Q: The target is the plasmid stabilization system protein ParE from Eubacteriales.

Target sequence: MDFDYKVFVTDDAEADLDRFIKYLIEVKMNKQAARNVLDDYDATIERLSIVAGSLKLVDDEDLANLGYRKIRFMKHRYFLLYRVEDDTAIVDAIFHDLQDYENVFKEQHDIH

Starting minibinder: MKIDFKDPKTKKELKKYALKKFKEEGKTYDSFIKIYKEFKKEHKVENSHSLFRFFILIYLDLID

This is the structural model for those sequences.
């Protein structure tokens, strides 16, 4: 498969994934759900490497002005929050759909 | 360093390494994180998302 974008996952985004996966394994006691989410994450990263520049900016005006887009997991209610620099998609965070991601992300990154 | 996770020889060597490290460090989530971060840093792994997935799937098999 030819890829249009390199994908770089930041330490912050990795920490988000870590928290979600650890929760599934240790709190929900559901190793199969963790495996399924990890498979979907891998597939979502691969899809991002193809479509990163073609997805729309997020609705939030501040984040859109900074170039942020989101891509949903294919079978789960998570999404990657990312931006494109040259031929690289930079994944800065991972959120669940029910989170107030605009406010959480802005506070975490001191965005006004 | 970009690791080719589709190469059977590479997968076998990484699995052997991971199993040794889990035996040394314990079969815990914290050990998985430590093993992953140490390997990523030591080898300057560029495709870290694939490395993360590779090591955590081994961890999940060990605690089954």
């Amino acid at each position: 498969m030819d890829f249009d974008y390199k994908v770089f996952v930041t330490d912050d985004a990795e920490a988000d994934l870590d928290r979600f996966i650890k929760y599934l394994i240790e709190v929900k006691m559901n190793k199969q759900a963790a495996r399924n989410v990890l498979d979907d994450y891998d597939a979502t990263i691969e899809r991002l490497s193809i479509v990163a520049g073609s997805l729309k900016l997020v609705d939030d005006e501040d984040l859109a002005n900074l170039g942020y887009r989101k891509i949903r997991f294919m079978k789960h209610r998570y999404f990657l929050l990312y931006r494109v620099e040259d031929d690289t998609a930079i994944v800065d965070a991972i959120f669940h759909d029910l989170q107030d991601y605009e406010n959480v992300f802005k506070e975490q990154h001191d965005i006004h | 360093m970009k690791i080719d996770f589709k190469d059977p020889k590479t997968k076998k060597e990484l699995k052997k390494y991971a199993l040794k490290k889990f035996k040394e460090e314990g079969k815990t989530y914290d050990s998985f994180i430590k093993i992953y971060k140490e390997f990523k840093k030591e080898h300057k792994v560029e495709n870290s998302h694939s490395l993360f997935r590779f090591f955590i799937l081994i961890y999940l098999d060990l605690i089954d």

A: All structures and binding effects here are predictions, so experiments might show something different.

Q: In the binder, R53 forms a salt bridge with target D39 and touches D42, while H43 and K44 make no lasting contact. What does H43N+K44E+R53K do to binding?

A: Predicted binding is essentially unaltered, so the starting design remains the parent sequence. K53 pairs with target D39 and D42, suggesting that either positive side chain suits this acidic patch.

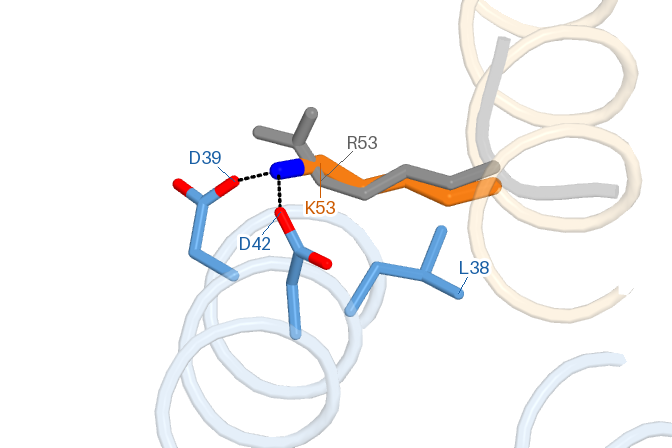
Binder R53K, with the old side chain gray, the new one orange, and target L38, D39 and D42 blue. Throughout, dashed lines are the polar contacts of just the one model drawn; only those that persist from model to model count as bonds in the text.

Q: Y29F+F52P+L60A replaces a tyrosine hydrogen-bonded to target D18, a phenylalanine against E14, L17 and L38, and a leucine against I25, K31 and R35. Does it improve, impair or maintain binding?

A: It is expected to impair binding greatly. F29 lacks the hydrogen bonds, P52 loses steady contact, and A60 retains only target K31. Proline may also distort the helix, though no mutation is isolated.

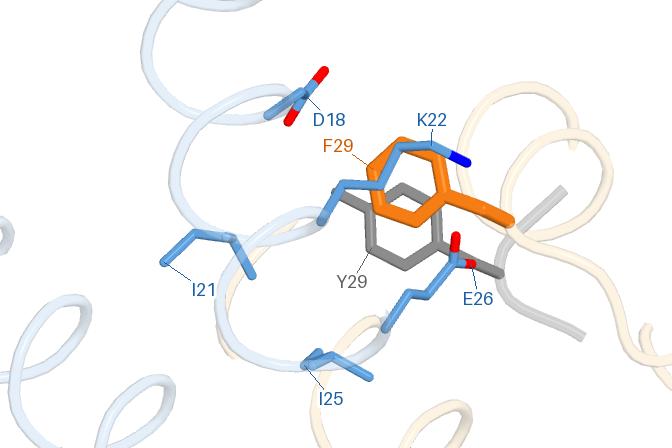
Binder Y29F near target D18, K22 and I25.

Q: Is L60V alone, at that leucine against target I25, K31 and R35, a neutral change?

A: No, it is predicted to be detrimental. Valine keeps target I25 and K31, but R35 loses both this contact and its salt bridge to binder D64. Leucine's longer reach probably matters.

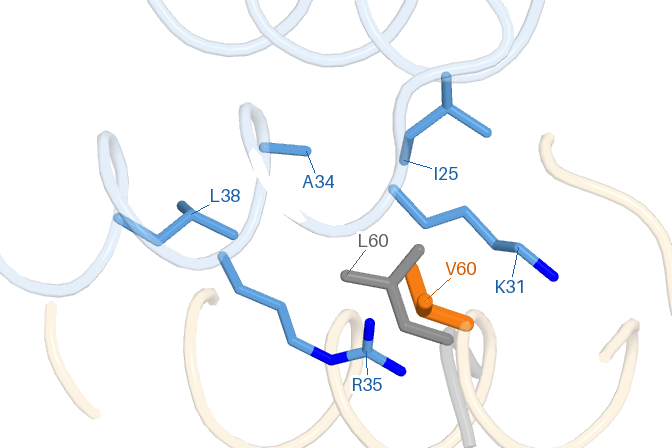
Binder L60V near target I25, K31 and R35.

Q: E25Y+S50Q+R53K changes two residues without steady contacts, plus the arginine at target D39 and D42. Does it improve complementarity?

A: Yes, modelled binding improves, and this becomes the parent sequence. K53 bridges both aspartates, Q50 grazes target D42 and E46, and Y25 stays off the interface. R53K also appears in the earlier neutral variant, so it may not explain the gain alone.

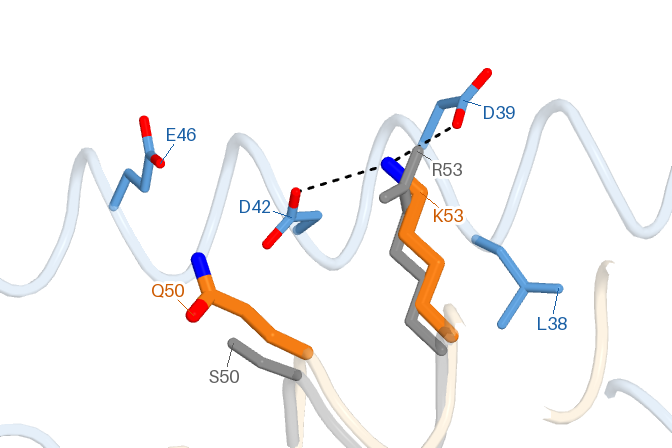
Binder R53K and S50Q near target D39, D42 and E46.

Q: S48L+Q50S+L57N alters light contacts with target E14, D42/E46 and R35, respectively. What is the consequence?

A: Computed binding is about the same, and the parent sequence stays. S50 hydrogen-bonds to target D42, N57 brushes R35, and L48 has no steady partner. These peripheral changes seem tolerated.

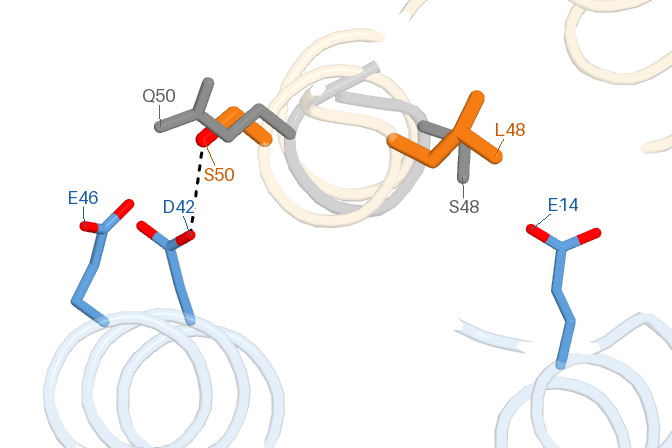
Binder Q50S and S48L near target E14, D42 and E46.

Q: Y29Q+Q50N+K53H replaces the ring along target D18, K22 and I25, the glutamine near D42 and E46, and the lysine bridging D39 and D42. Is binding better, worse or maintained?

A: Far worse, the predictions say. Q29 keeps the hydrogen bonds to target D18 but loses I25. N50 and H53 hydrogen-bond to target D42 and D39, respectively, which may not repay the lost packing and salt bridges.

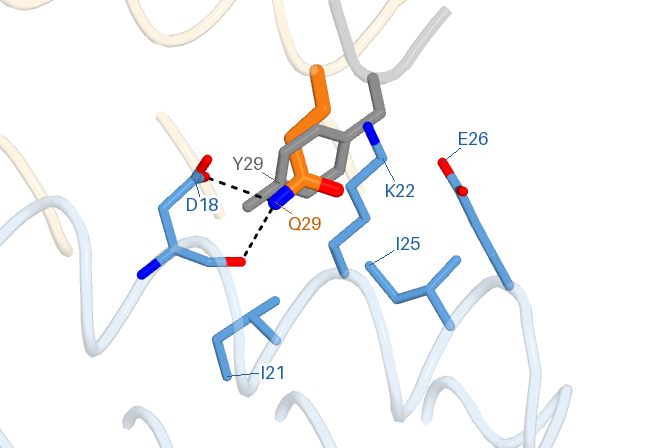
Binder Y29Q near target D18, K22 and I25.

Q: Y29W+K53M+I63L changes the same tyrosine and lysine, plus the isoleucine against target K31. Is it neutral?

A: No, it is modelled as highly detrimental. W29 lies along the target without hydrogen-bonding to D18, M53 trades salt bridges for target L38 and Y41, and L63 makes only glancing contact. Lost polar interactions are a plausible cause.

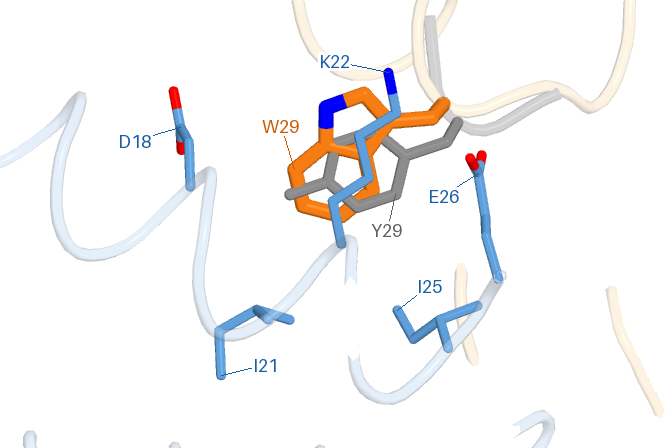
Binder Y29W near target D18, I21, K22 and I25.

Q: I56V shortens a side chain resting against target I21 and L38. Does the fit improve?

A: Yes, predicted binding improves, and I56V is carried forward. Valine keeps target L38, while binder K53 now meets L38 and binder L57 meets R35. The smaller residue may let its neighbours settle closer.

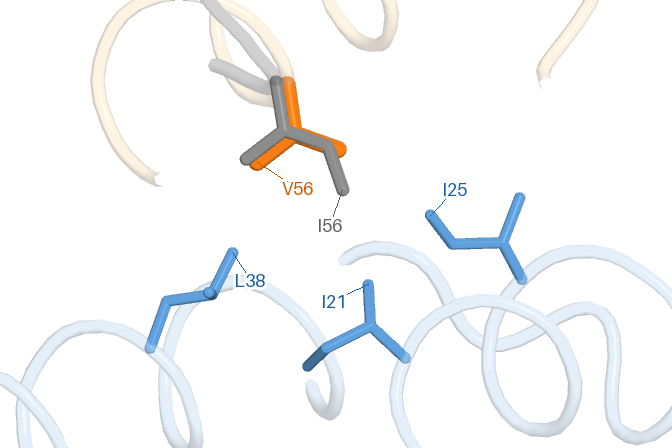
Binder I56V near target I21, I25 and L38.

Q: Binder F32 has no steady contact, L57 touches target R35, and I63 touches K31. How does F32A+L57N+I63T affect binding?

A: Predicted binding is enhanced, making this the parent sequence. T63 hydrogen-bonds to target K31, including through the backbone, N57 skims R35 and L38, and A32 stays out of contact. Binder Q50 also gains a hydrogen bond to target D42. These bonds may help, but the credit cannot be divided.

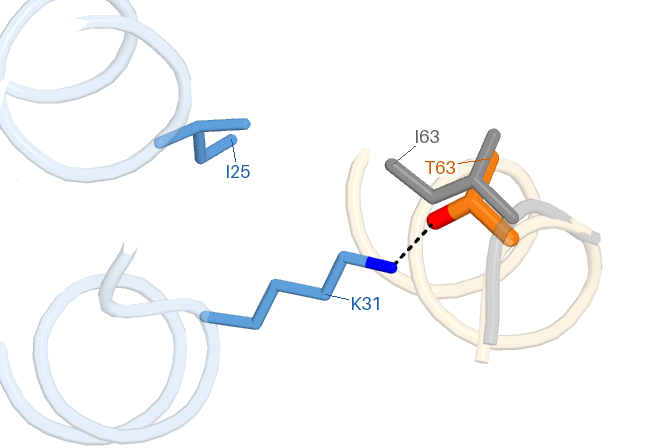
Binder I63T near target I25 and K31.

Q: Binder I33 touches target D18, Y36 hydrogen-bonds to E14, and Q50 to D42 and E46. Would I33E+Y36K+Q50L improve, impair or maintain binding?

A: It is expected to impair it. K36 gains a salt bridge to target D18, but E33 puts a like charge beside that aspartate, and L50 loses the hydrogen bonds. Repulsion and lost bonds probably outweigh the gain.

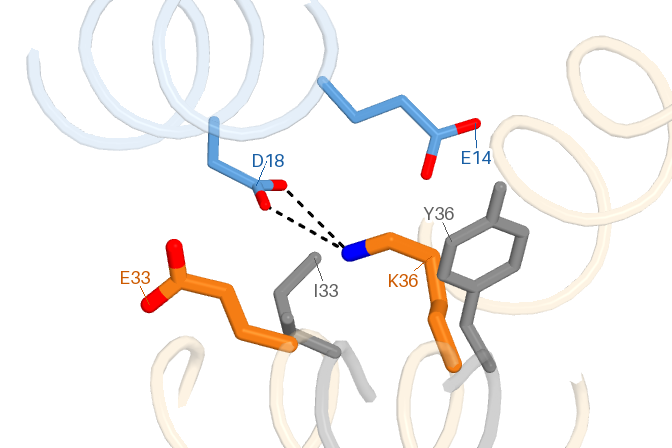
Binder I33E and Y36K near target E14 and D18.

Q: L14A+Q50R+L60P changes a noncontacting leucine, that hydrogen-bonding glutamine, and the leucine against target I25, K31 and R35. Is it neutral?

A: No, the computed loss is large. R50 pairs with target E46, but P60 loses contact and binder D61 loses its salt bridge to target R35. Proline probably disrupts the end of this helix.

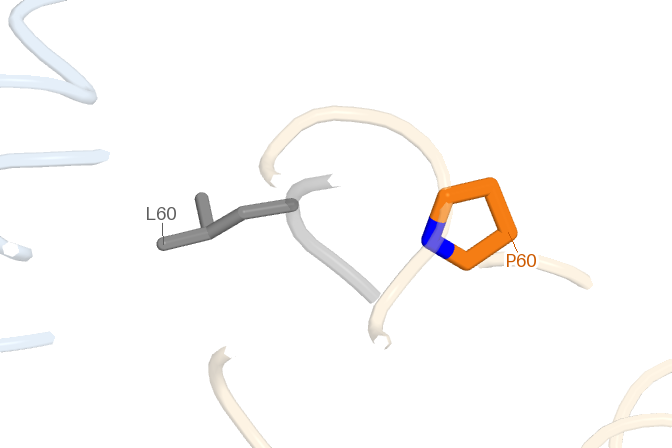
Binder L60P, with the old binder overlaid on the new pose.

Q: N57E replaces an asparagine that only skims target R35 and L38. Does complementarity improve?

A: No, modelled binding is roughly unchanged, and N57 stays. E57 sits near the like-charged target D39 at little apparent cost, perhaps because the position is peripheral.

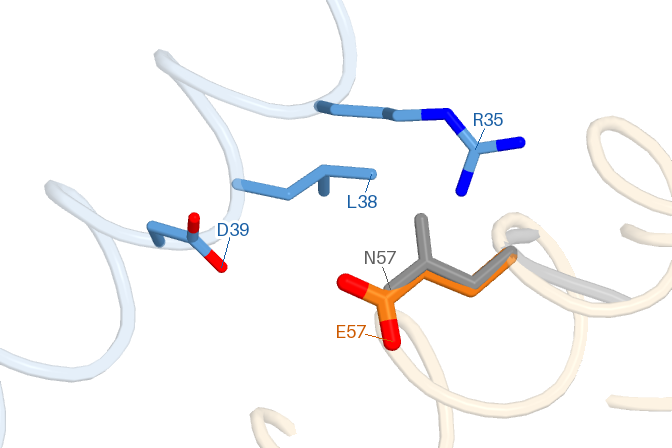
Binder N57E near target R35, L38 and D39.

Q: L60W enlarges the residue against target I25, K31 and R35. What follows for binding?

A: Predicted binding is sharply reduced, although tryptophan also reaches target A34 and L38. Elsewhere, binder Y29 loses its hydrogen bond to the target D18 backbone, and Q50 its bond to D42, suggesting that the bulk shifts the binder.

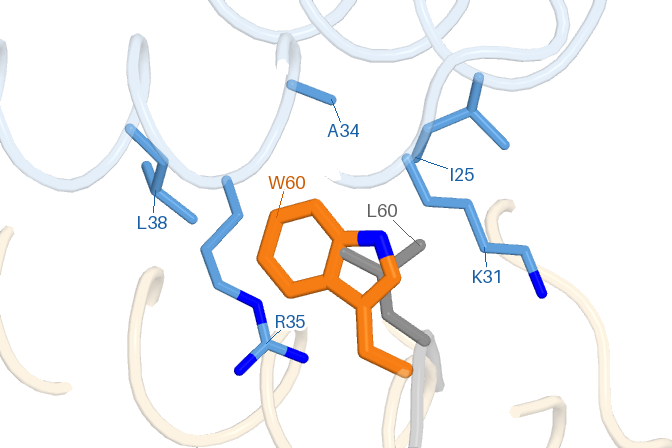
Binder L60W near target I25, K31, A34, R35 and L38.

Q: Binder F52 lies against target L17, D18 and L38, L60 against I25, K31 and R35, and D64 grazes K31. What is the estimate for F52E+L60A+D64E?

A: It is predicted to impair binding severely. E64 pairs with target K31, but E52 faces the acidic E14 and D18, and A60 hardly reaches the target. Repulsion and lost packing probably combine.

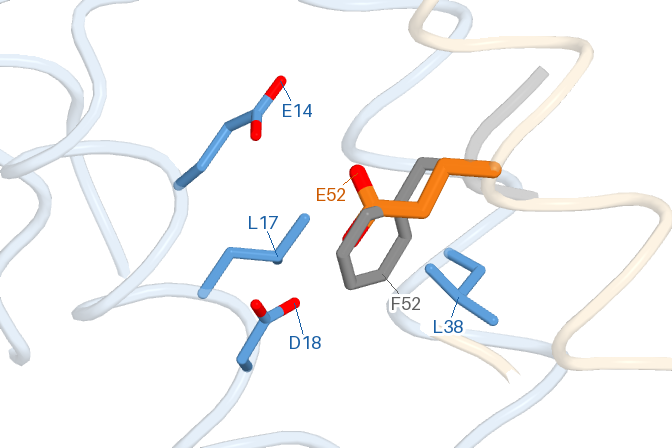
Binder F52E near target E14, L17, D18 and L38.

Q: D30T+Q50I+D64F changes the partners of target K22, D42/E46 and, loosely, K31. Is it neutral?

A: No, it is computed to be detrimental. All three new residues touch only lightly. Losing the salt bridge from binder D30 and the hydrogen bonds from Q50 may be responsible.

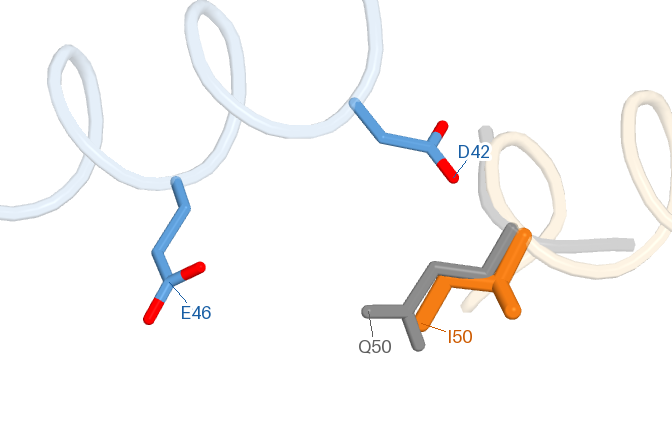
Binder Q50I near target D42 and E46.

Q: Binder Y29 hydrogen-bonds to target D18, Q50 to D42 and E46, and A32 has no steady partner. Does Y29F+A32F+Q50S improve the fit?

A: No, modelled binding worsens greatly. F29 keeps its packing without the hydrogen bonds, and S50 bonds only to target D42. Since Q50S is tolerated in an earlier variant, the missing hydroxyl is a likely cause, though the noncontacting F32 could act indirectly.

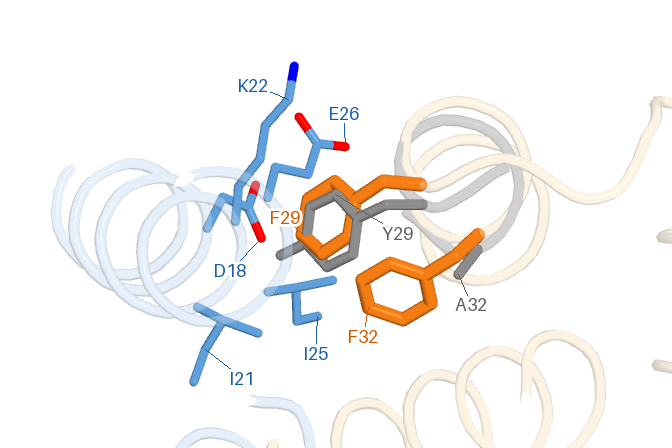
Binder Y29F and A32F, with target D18, I21, K22 and I25.

Q: Binder K40 pairs with target E14, Q50 bonds to D42 and E46, and K53 bridges D39 and D42. What does K40H+Q50F+K53R do?

A: Predicted binding is much reduced. R53 keeps the salt bridges, but H40 loses contact and F50 offers only packing, so those two are the likelier causes.

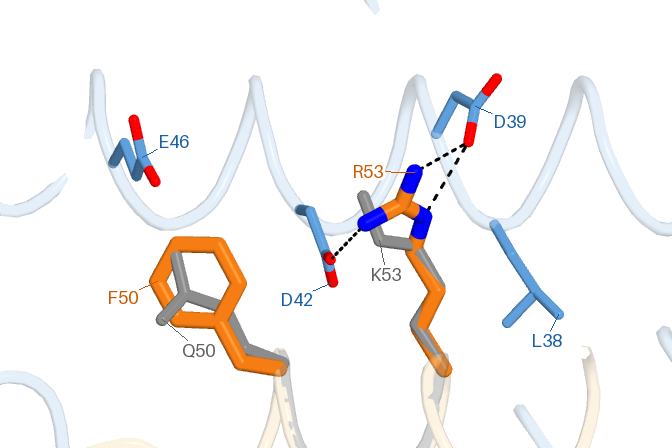
Binder K53R and Q50F near target D39, D42 and E46.

Q: Which design is best overall?

A: The one carrying E25Y+F32A+S50Q+R53K+I56V+L57N+I63T. It is predicted to bind far better than the start, with a confidently modelled interface.

Final sequence: MKIDFKDPKTKKELKKYALKKFKEYGKTYDSAIKIYKEFKKEHKVENSHQLFKFFVNIYLDLTD

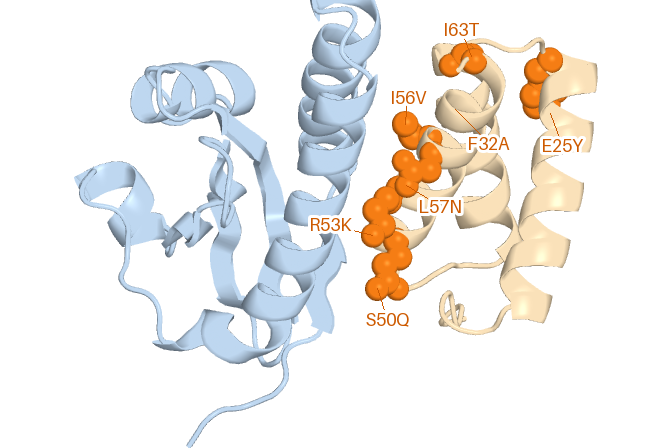
The final complex, with the target pale blue, the binder pale orange, and mutated side chains as orange spheres.

Q: What does this target want from a binder?

A: The predictions favor a closely sized hydrophobic centre: binder F52 against target L17 and L38, a small V56 against L38, and L60 against I25, K31 and R35. The size preferences at 56 and 60 are the clearest, because single mutations isolate them.

Around that centre they favor polar partners for the target's charges, although this evidence comes from combined mutations. Binder Y29 offers a ring for packing and a hydroxyl for target D18. Binder Y36 and K40 meet target E14, and binder D30 meets K22. Lysine or arginine at 53 suits target D39 and D42, glutamine at 50 suits D42 and E46, and threonine at 63 suits K31.

They disfavor variants with proline in the contact helix, acidic residues facing target E14 and D18, a smaller or much bulkier residue at 60, or hydrophobic replacements for the polar contacts.